The target is a DUF2293 domain-containing protein from Brucellaceae.

Target sequence (its residues carry no prefix): MAVSAKRRKDIAQALTLLAPRMPFYDAEQIREAASAPHMRALTAQNAVRLAALAYIRHIYTDYDKLRDEGLDKDSALYWINDQVIEILNQWSATKLMSDSDHSIIP

Starting antibody Fv (heavy chain H: and light chain L:, each numbered sequentially): VH: EVQLVESGGGLVQPDGSLRLSCAVSGYSILGLTSWNWIRQTPGKGLEWVASVNGIGSTYYNPSVKGRITISRDGSKNTFYLQMNSLRAEDTAVYYCAKVSDVRGSRGLDVWGQGTLVTVSS VL: DIQLTQSPSSLSASVGDRVTITCRASKSLLLFRYNLLNWYQQKPGRAPKLLIYAASSLQSGVPSRFSGSGSGTDFTLTISSLQPEDFATYYCQQSRKLPSTFGQGTKVEIK

Computed backbone of the complex, before any changes:
């Protein structure tokens, strides 16, 4: 099902606000992921946050390799934390960090 | 130089509550690493209690899950351990500690001096 | 959970002696080419101090008489020539899997 023009615009605005130095290619991938049907109930900002953190995990960290070696989800997430934060700093995306976060990385 | 200073320890009654604080200087708690509470007793030795990382994810030892909450305040560069329903076995020296940001280390490279929590019986 | 068993529980040695302490893990600590086993020194009334990380890497500022070895499940801390300031308790810790766990400790006493 196609995402509305308003929703697509809201997602693009949220991405620019939250991650102003994100490279264009990564931004295209994250906009597409945040527009997925299973994210329709989320605010645009939360959809972008979830999509960006999931994208970084799979593209820029060892998460998938760690899971393939048999590490459980929590241990893998714990191990890759420095890799995620490195990317967030490069993107000036520290606003994706939150004081109320439990299980924010799917 | 990175420094961690615990506070909030003391004597507390069974089923009581206590909040520990760890003030961090010389490094942002929103940085590349994670922040931990470790406790030590004569009988059980060193035990990892809880962790919070720079993106706010929290992790708990199953032995304390449901009674203990780790949290942080980036504006104060401080993280906390809220302990509820305290039991005699929670009597320990509580340390806060930073995980090294050296790739592959995952060692606890900076520790506070510890704060004693005593749960009277 | 991964259990760590240290041996011996305590030992007495003289200044200048070579001291070895072992740590055995109930499961392999190898992860993505790292052996995620750390060693700490703790003196009475003080917090632990990181000595060795990733089984064999010396932490900055730690004397070269300390070394670590081992892989998988069997690890050793060695003090090549014991000094008076090395009188302490030593702990191993695994950081491969949550919950992170510690060995029971090895107390090193000067004869």
């Amino acid at each position: 099902m196609a995402v509305s023009a308003k929703r697509r615009k809201d997602i693009a605005q949220a991405l620019t606000l939250l991650a102003p130095r994100m490279p264009f290619y990564d931004a295209e991938q994250i906009r597409e992921a945040a527009s997925a049907p299973h994210m329709r109930a989320l605010t645009a900002q939360n959809a972008v946050r979830l999509a960006a953190l999931a994208y970084i995990r799979h593209i820029y960290t060892d998460y998938d390799k760690l899971r393939d070696e048999g590490l459980d989800k929590d241990s893998a997430l714990y191990w890759i934390n420095d890799q995620v934060i490195e990317i967030l700093n490069q993107w000036s995306a520290t606003k994706l960090m939150s004081d109320s976060d439990h299980s924010i990385i799917p | 130089e990175v420094q961690l200073v615990e506070s909030g320890g003391g004597l507390v009654q069974p089923d009581g509550s206590l909040r520990l604080s760890c003030a961090v200087s010389g490094y942002s708690i929103l940085g590349l690493t994670s922040w931990n509470w470790i406790r030590q007793t004569p009988g059980k030795g060193l035990e990892w209690v809880a962790s919070v990382n720079g993106i706010g994810s929290t992790y708990y030892n199953p032995s304390v899950k449901g009674r203990i909450t780790i949290s942080r305040d980036g504006s104060k560069n401080t993280f906390y351990l809220q302990m509820n329903s305290l039991r005699a076995e929670d009597t320990a020296v509580y340390y806060c500690a930073k995980v090294s940001d050296v790739r592959g280390s995952r060692g606890l490279d900076v520790w506070g001096q510890g704060t004693l929590v005593t749960v009277s019986s | 959970d991964i259990q760590l068993t240290q041996s011996p529980s305590s030992l007495s040695a003289s200044v200048g002696d070579r001291v070895t302490i072992t740590c055995r893990a109930s499961k392999s600590l190898l992860l993505f080419r790292y052996n995620l086993l750390n060693w700490y020194q703790q003196k009475p009334g003080r917090a632990p101090k990181l000595l060795i990380y990733a089984a064999s890497s010396l932490q900055s500022g730690v004397p070269s008489r300390f070394s670590g070895s081992g892989s998988g499940t069997d690890f050793t801390l060695t003090i090549s020539s014991l000094q008076p300031e090395d009188f302490a308790t030593y702990y191993c810790q695994q950081s491969r899997k949550l919950p992170s766990t510690f060995g029971q400790g090895t107390k090193v006493e000067i004869k």

Every structure and effect described here comes from computation, and none has been measured.

## Mutant 1

Swap in H:G54Y and H:Y60Q, and the binder ends up weaker by prediction. In CDR-H2, H:Gly54 grazes Asn81, Ile85 and Met97, while H:Tyr60 has no lasting contact. The mutant cannot be placed reliably on the target. Tyrosine may crowd the space that glycine leaves, but either change could be responsible, and the starting design remains the incumbent.

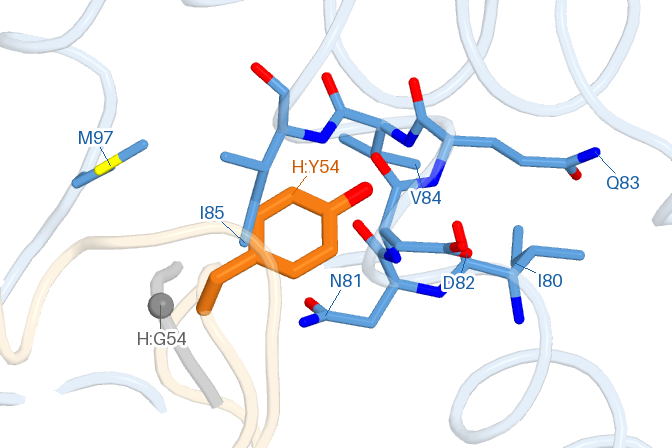
H:G54Y laid onto the earlier pose near Asn81, Ile85 and Met97, with the old side chain gray, the new one orange and target residues blue, as in all close-ups. Throughout, dashed lines are the polar contacts of just the one model drawn; the text follows the consensus of the predictions, so the two can differ.

## Mutant 2

Given H:V102R, predicted binding stays level. Neither valine nor arginine holds a contact from this CDR-H3 position, which may explain why a new charge matters so little. Elsewhere H:Ile55 loses touch with Ile105. The change is not kept.

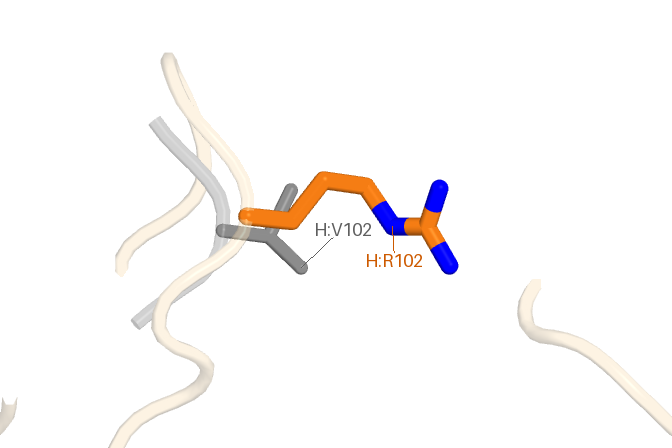
H:V102R, with no target residue close enough to be drawn.

## Mutant 3

For H:N53D with H:R106H, the computed verdict is neutral. In CDR-H2, aspartate still rests against Asn81 but lacks the hydrogen bond of H:Asn53. In CDR-H3, histidine settles against Tyr78 and Trp79, which H:Arg106 only brushes, along with Asp82. Added ring contact may offset the lost bond, or both may matter little. The incumbent stands.

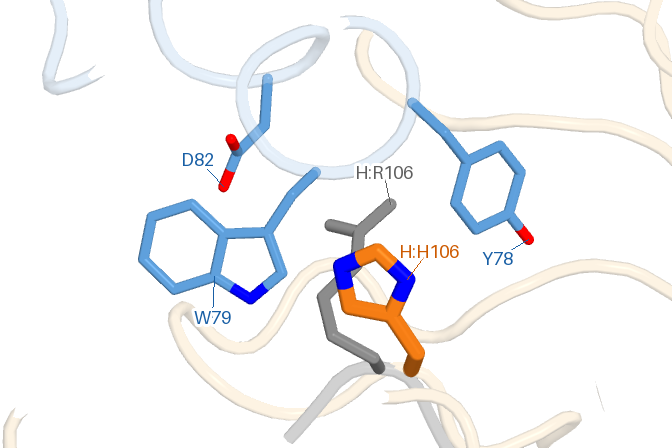
H:R106H beside Tyr78, Trp79 and Asp82.

## Mutant 4

Relative to the incumbent, L:L31Y is predicted to bind far worse. L:Leu31, in CDR-L1, lies against Leu66 and Trp79, a nonpolar patch that suits its branched hydrocarbon. With tyrosine, no dependable binding arrangement emerges. The rigid ring may be too large, or its hydroxyl poorly accommodated, and leucine stays.

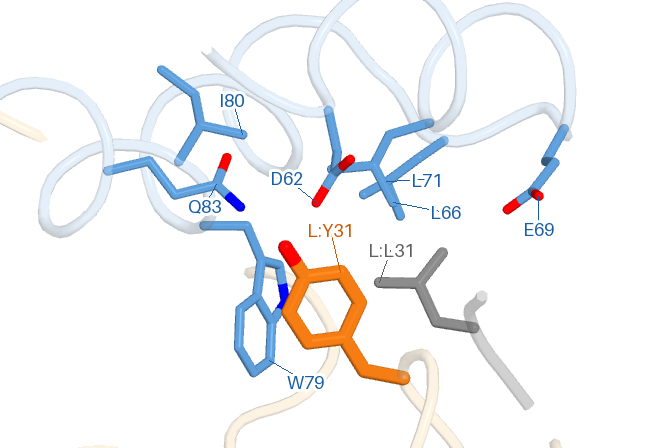
L:L31Y among Leu66, Leu71 and Trp79.

## Mutant 5

The mutant carrying H:I55V and H:G56S associates less readily than the incumbent in the model. In CDR-H2, H:Ile55 leans on Ile105, and H:Gly56 skims Ser98 and Asp101. The new complex is too uncertain to read. Valine shortens a hydrophobic side chain and serine restricts the backbone, so either could be costly. Both are dropped.

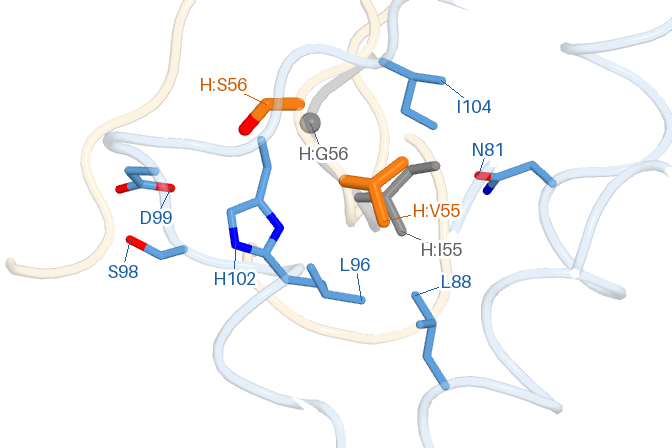
H:I55V and H:G56S near Leu88, Leu96 and Ser98.

## Mutant 6

One would expect the H:G31S mutant to bind more weakly than the incumbent. H:Gly31, in CDR-H1, has only glancing contact with Ile85, and the serine version finds no well-defined placement. So faint a contact does not explain the loss; the loop may need glycine's small size or backbone freedom. Glycine is retained.

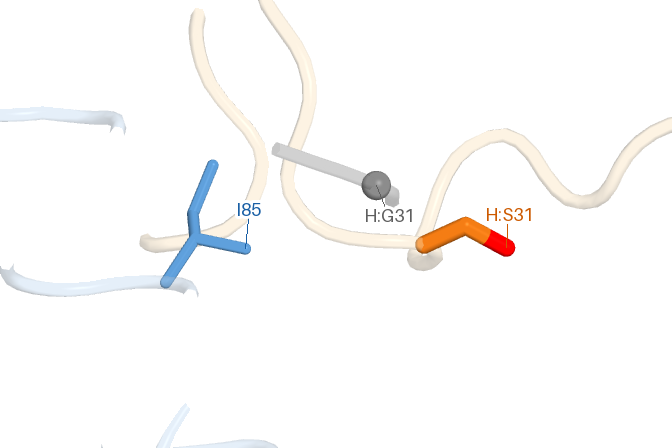
H:G31S next to Ile85.

## Mutant 7

Introduce H:L32I and H:I55L, and the modelled binding is much like the incumbent's. In CDR-H1, H:Leu32 meets Ile85 and Glu86, whereas isoleucine meets Asp82 and Ile85 and forms a backbone hydrogen bond to Asn81. H:Leu55 trades Ile105 for Val84, Ile85 and Met97. These isomer exchanges preserve hydrophobic bulk and seem simply to redistribute contacts. Neither is adopted.

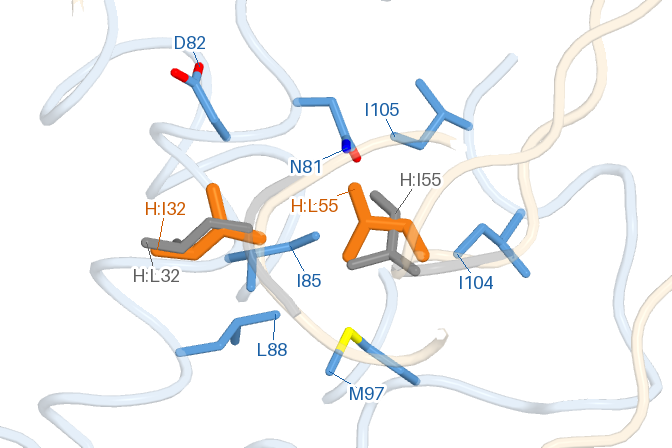
H:L32I and H:I55L near Asn81, Asp82, Ile85 and Met97.

## Mutant 8

With L:L98K, predicted binding drops sharply. L:Leu98, in CDR-L3, nestles against Asp74, Ser75 and Tyr78, and its backbone hydrogen-bonds to Ser75. The lysine mutant has no trustworthy fit. Although Asp74 offers an opposite charge, the site appears to prefer a compact nonpolar group beside the tyrosine ring. Leucine remains.

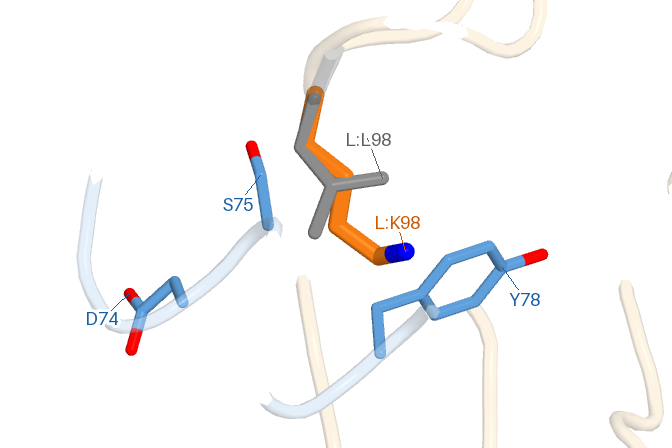
L:L98K laid onto the earlier pose beside Asp74, Ser75 and Tyr78.

## Mutant 9

For H:I55N, the computed verdict is a large loss. H:Ile55 touches Ile105, but the asparagine mutant cannot be positioned with any certainty. A polar amide is probably a poor match for these hydrophobic surroundings. That reading also fits the tolerance of leucine and the poorer showing of the pair containing the smaller valine. The change is discarded.

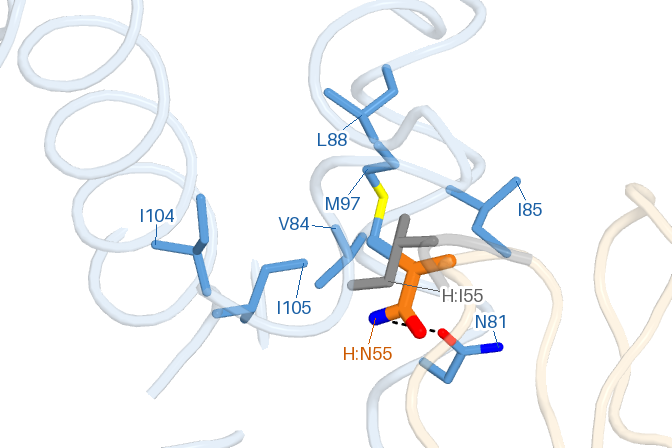
H:I55N among Val84, Ile85, Leu88, Met97 and Ile105.

## Mutant 10

Against the incumbent, H:L32K is predicted to bind better. H:Leu32 lies against Ile85 and Glu86; lysine keeps the Ile85 contact and forms a salt bridge with Glu86. Its hydrocarbon stem can do leucine's job while its charged tip pairs with the acid, which neither leucine nor isoleucine can do. That probably explains the gain, which comes even though H:Ile55 leaves Ile105. This mutant becomes the incumbent.

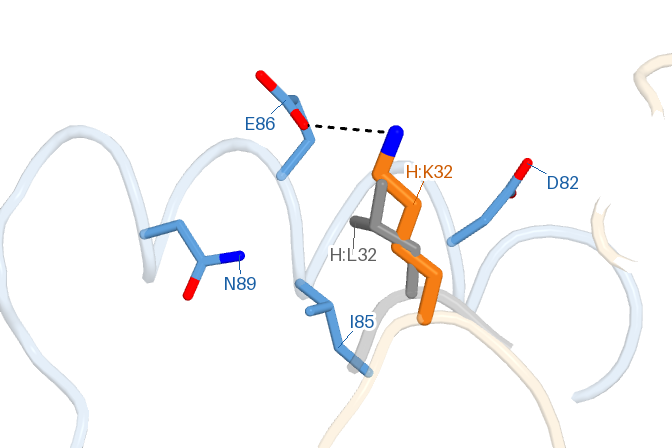
H:L32K beside Asp82, Ile85, Glu86 and Asn89.

## Mutant 11

In the model, the L:L31F mutant associates far less readily than the incumbent. Where L:Leu31 fits against Leu66 and Trp79, phenylalanine yields no settled complex. Since it lacks tyrosine's hydroxyl and fares as badly, the size or shape of the ring is the likelier obstacle. Leucine is kept.

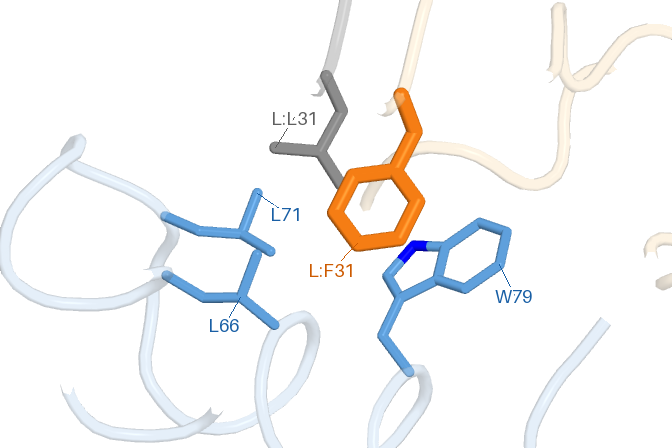
L:L31F beside Leu66, Leu71 and Trp79.

## Mutant 12

With H:G31H and L:F32Y, one would expect much weaker binding than the incumbent's. H:Gly31 sits at the edge of Ile85, while L:Phe32, in CDR-L1, spreads across Asp62, Lys65, Leu66 and Glu69. The mutant's placement is unresolved. The earlier serine result makes the loss of glycine suspect, but the added hydroxyl on the light chain may also contribute. Neither change survives.

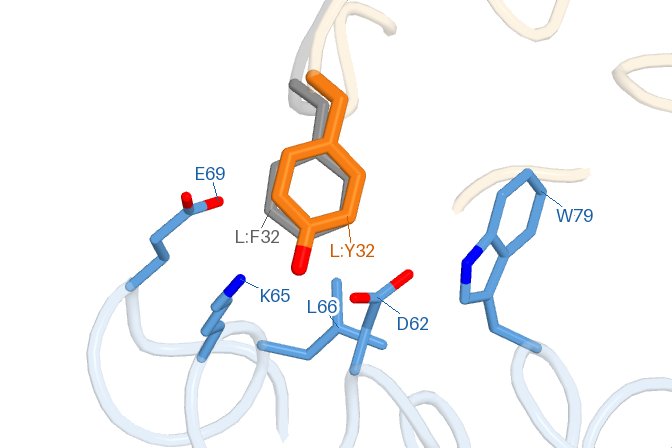
L:F32Y among Asp62, Lys65, Leu66, Glu69 and Trp79.

## Mutant 13

Swap in H:S34I and H:V102R, and the predicted result is a stronger binder. In CDR-H1, H:Ser34 hydrogen-bonds to Tyr78; isoleucine gives up that bond and lies against both Tyr78 and Asn81. The backbone of H:Thr33 gains a hydrogen bond to Asn81, while H:Ile55 loses a contact with Ile85.

H:Arg102 again has no lasting partner. Its earlier neutrality points to a fuller fit at H:34 as the likelier cause, although isoleucine is not tested alone. Both changes enter the incumbent.

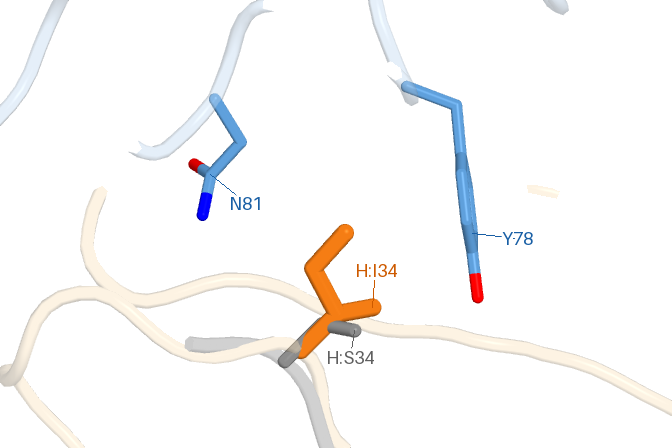
H:S34I beside Tyr78 and Asn81.

## Mutant 14

Given H:I34N and H:N53D, computed binding holds about level. H:Asn34 keeps isoleucine's contact with Tyr78 and hydrogen-bonds to that residue's backbone and to Asn81, while H:Asp53 again forfeits its bond to Asn81. Elsewhere H:Ser51 reaches Tyr78, L:Leu31 reaches Leu71, and H:Ile55 shifts from Met97 to Ile85. In this pairing, at least, H:34 need not be hydrophobic. The incumbent is unchanged.

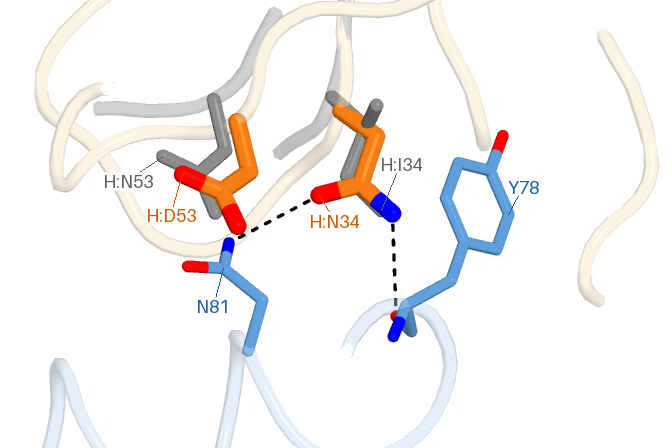
H:I34N and H:N53D beside Tyr78 and Asn81.

## Mutant 15

For H:I55L alone, the computed verdict is neutral. H:Ile55 rests on Met97, and leucine extends that contact to Val84 and Ile85, while H:Tyr59 loses Leu77. The broader contact brings no net advantage, suggesting that either large aliphatic side chain serves. Isoleucine stays.

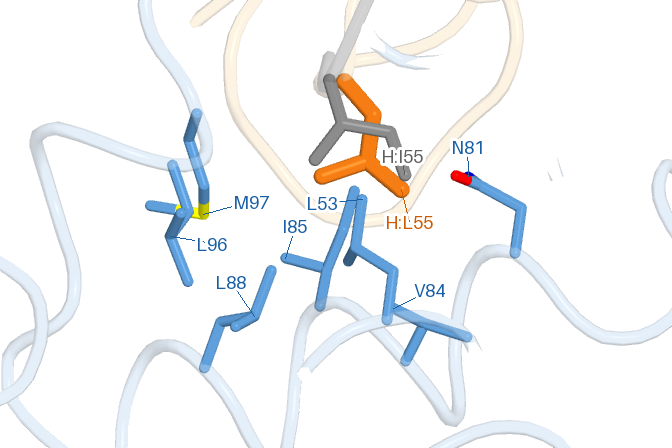
H:I55L among Leu53, Val84, Ile85 and Met97.

## Mutant 16

Relative to the incumbent, H:T33H is predicted to bind about the same. The backbone of H:Thr33, in CDR-H1, hydrogen-bonds to Asn81, which histidine only grazes. L:Leu31 gains Leu71, but H:Arg103 leaves Gln83 and L:Lys97 loses its salt bridge with Asp72. These contacts appear dispensable or compensated, and the change is set aside.

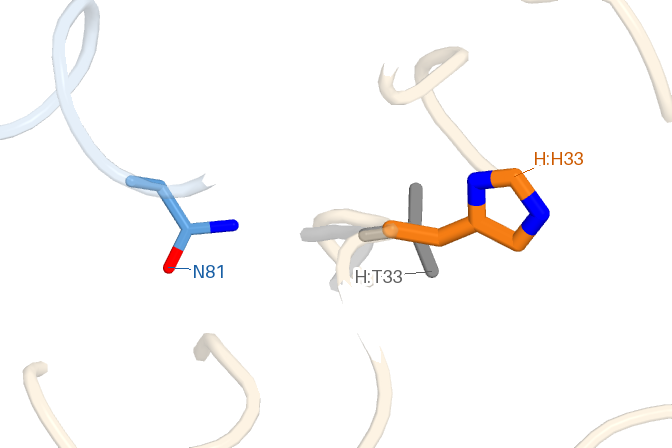
H:T33H next to Asn81.

## Mutant 17

One would expect the mutant with H:T33S and H:Y59F to bind more tightly than the incumbent. H:Ser33 loses threonine's backbone bond and merely brushes Asn81. In CDR-H2, H:Phe59 covers Asp74, Leu77 and Tyr78 just as tyrosine does, and elsewhere H:Ile55 leaves Met97. These contacts do not explain the gain. Removing a hydroxyl may make the ring easier to bury, but neither change is isolated. Both are kept.

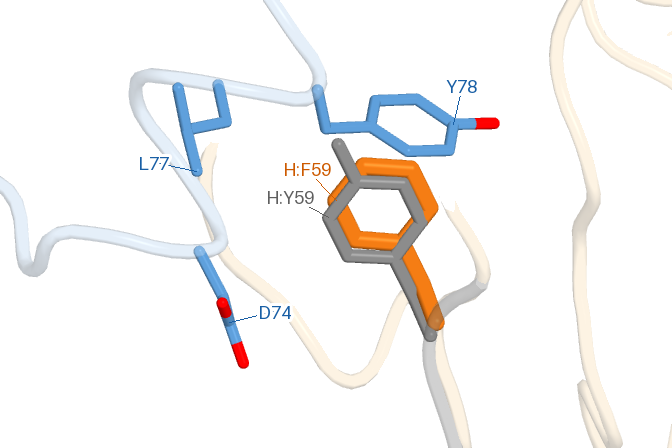
H:Y59F beside Asp74, Leu77 and Tyr78.

## What the predictions favor

The best design combines H:L32K, H:T33S, H:S34I, H:Y59F and H:V102R. It is predicted to bind far better than the starting design, with moderate confidence in the modelled interface.

Final sequence: VH: EVQLVESGGGLVQPDGSLRLSCAVSGYSILGKSIWNWIRQTPGKGLEWVASVNGIGSTFYNPSVKGRITISRDGSKNTFYLQMNSLRAEDTAVYYCAKVSDRRGSRGLDVWGQGTLVTVSS VL: DIQLTQSPSSLSASVGDRVTITCRASKSLLLFRYNLLNWYQQKPGRAPKLLIYAASSLQSGVPSRFSGSGSGTDFTLTISSLQPEDFATYYCQQSRKLPSTFGQGTKVEIK

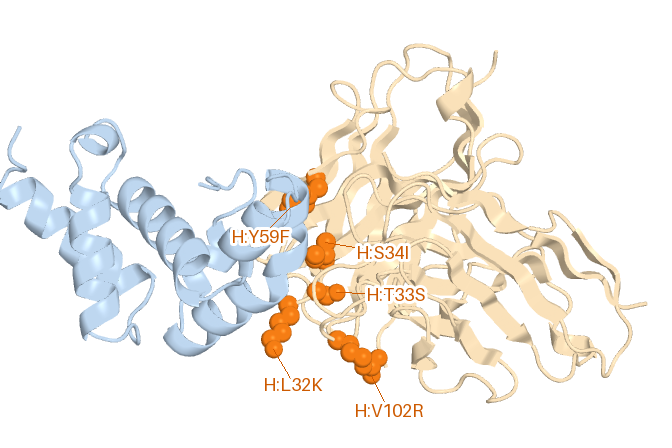
The whole final complex, with the target pale blue, the binder pale orange and side chains that differ from the start shown as orange spheres.

The interface centers on the helical target residues Tyr78, Trp79 and Asn81. Around Tyr78, the predictions favor leucine at L:98, phenylalanine at H:59 and isoleucine at H:34, where asparagine is also tolerated alongside H:N53D. H:Asn36 hydrogen-bonds to Tyr78, and H:Asn53 to Asn81. Trp79 meets the nonpolar and aromatic side chains of L:Leu31, L:Phe32, L:Tyr34 and L:Leu36.

Positive charge suits the acidic residues nearby. The clearest case is H:Lys32, which spans Ile85 and pairs with Glu86. In the final model, H:Arg103 and H:Arg106 also pair with Asp82, and L:Lys97 with Asp72. H:55 favors isoleucine or leucine, although its partners vary and are finally Leu53 and Ile105, with a backbone bond to Arg49.

The predictions argue against aromatic rings at L:31, lysine at L:98, asparagine at H:55 and replacement of H:Gly31. Changes to H:Gly54 and H:Gly56 also warrant caution, though each loses only in company with another change. Charge is best added where it can reach a partner while preserving the nonpolar fit beneath it.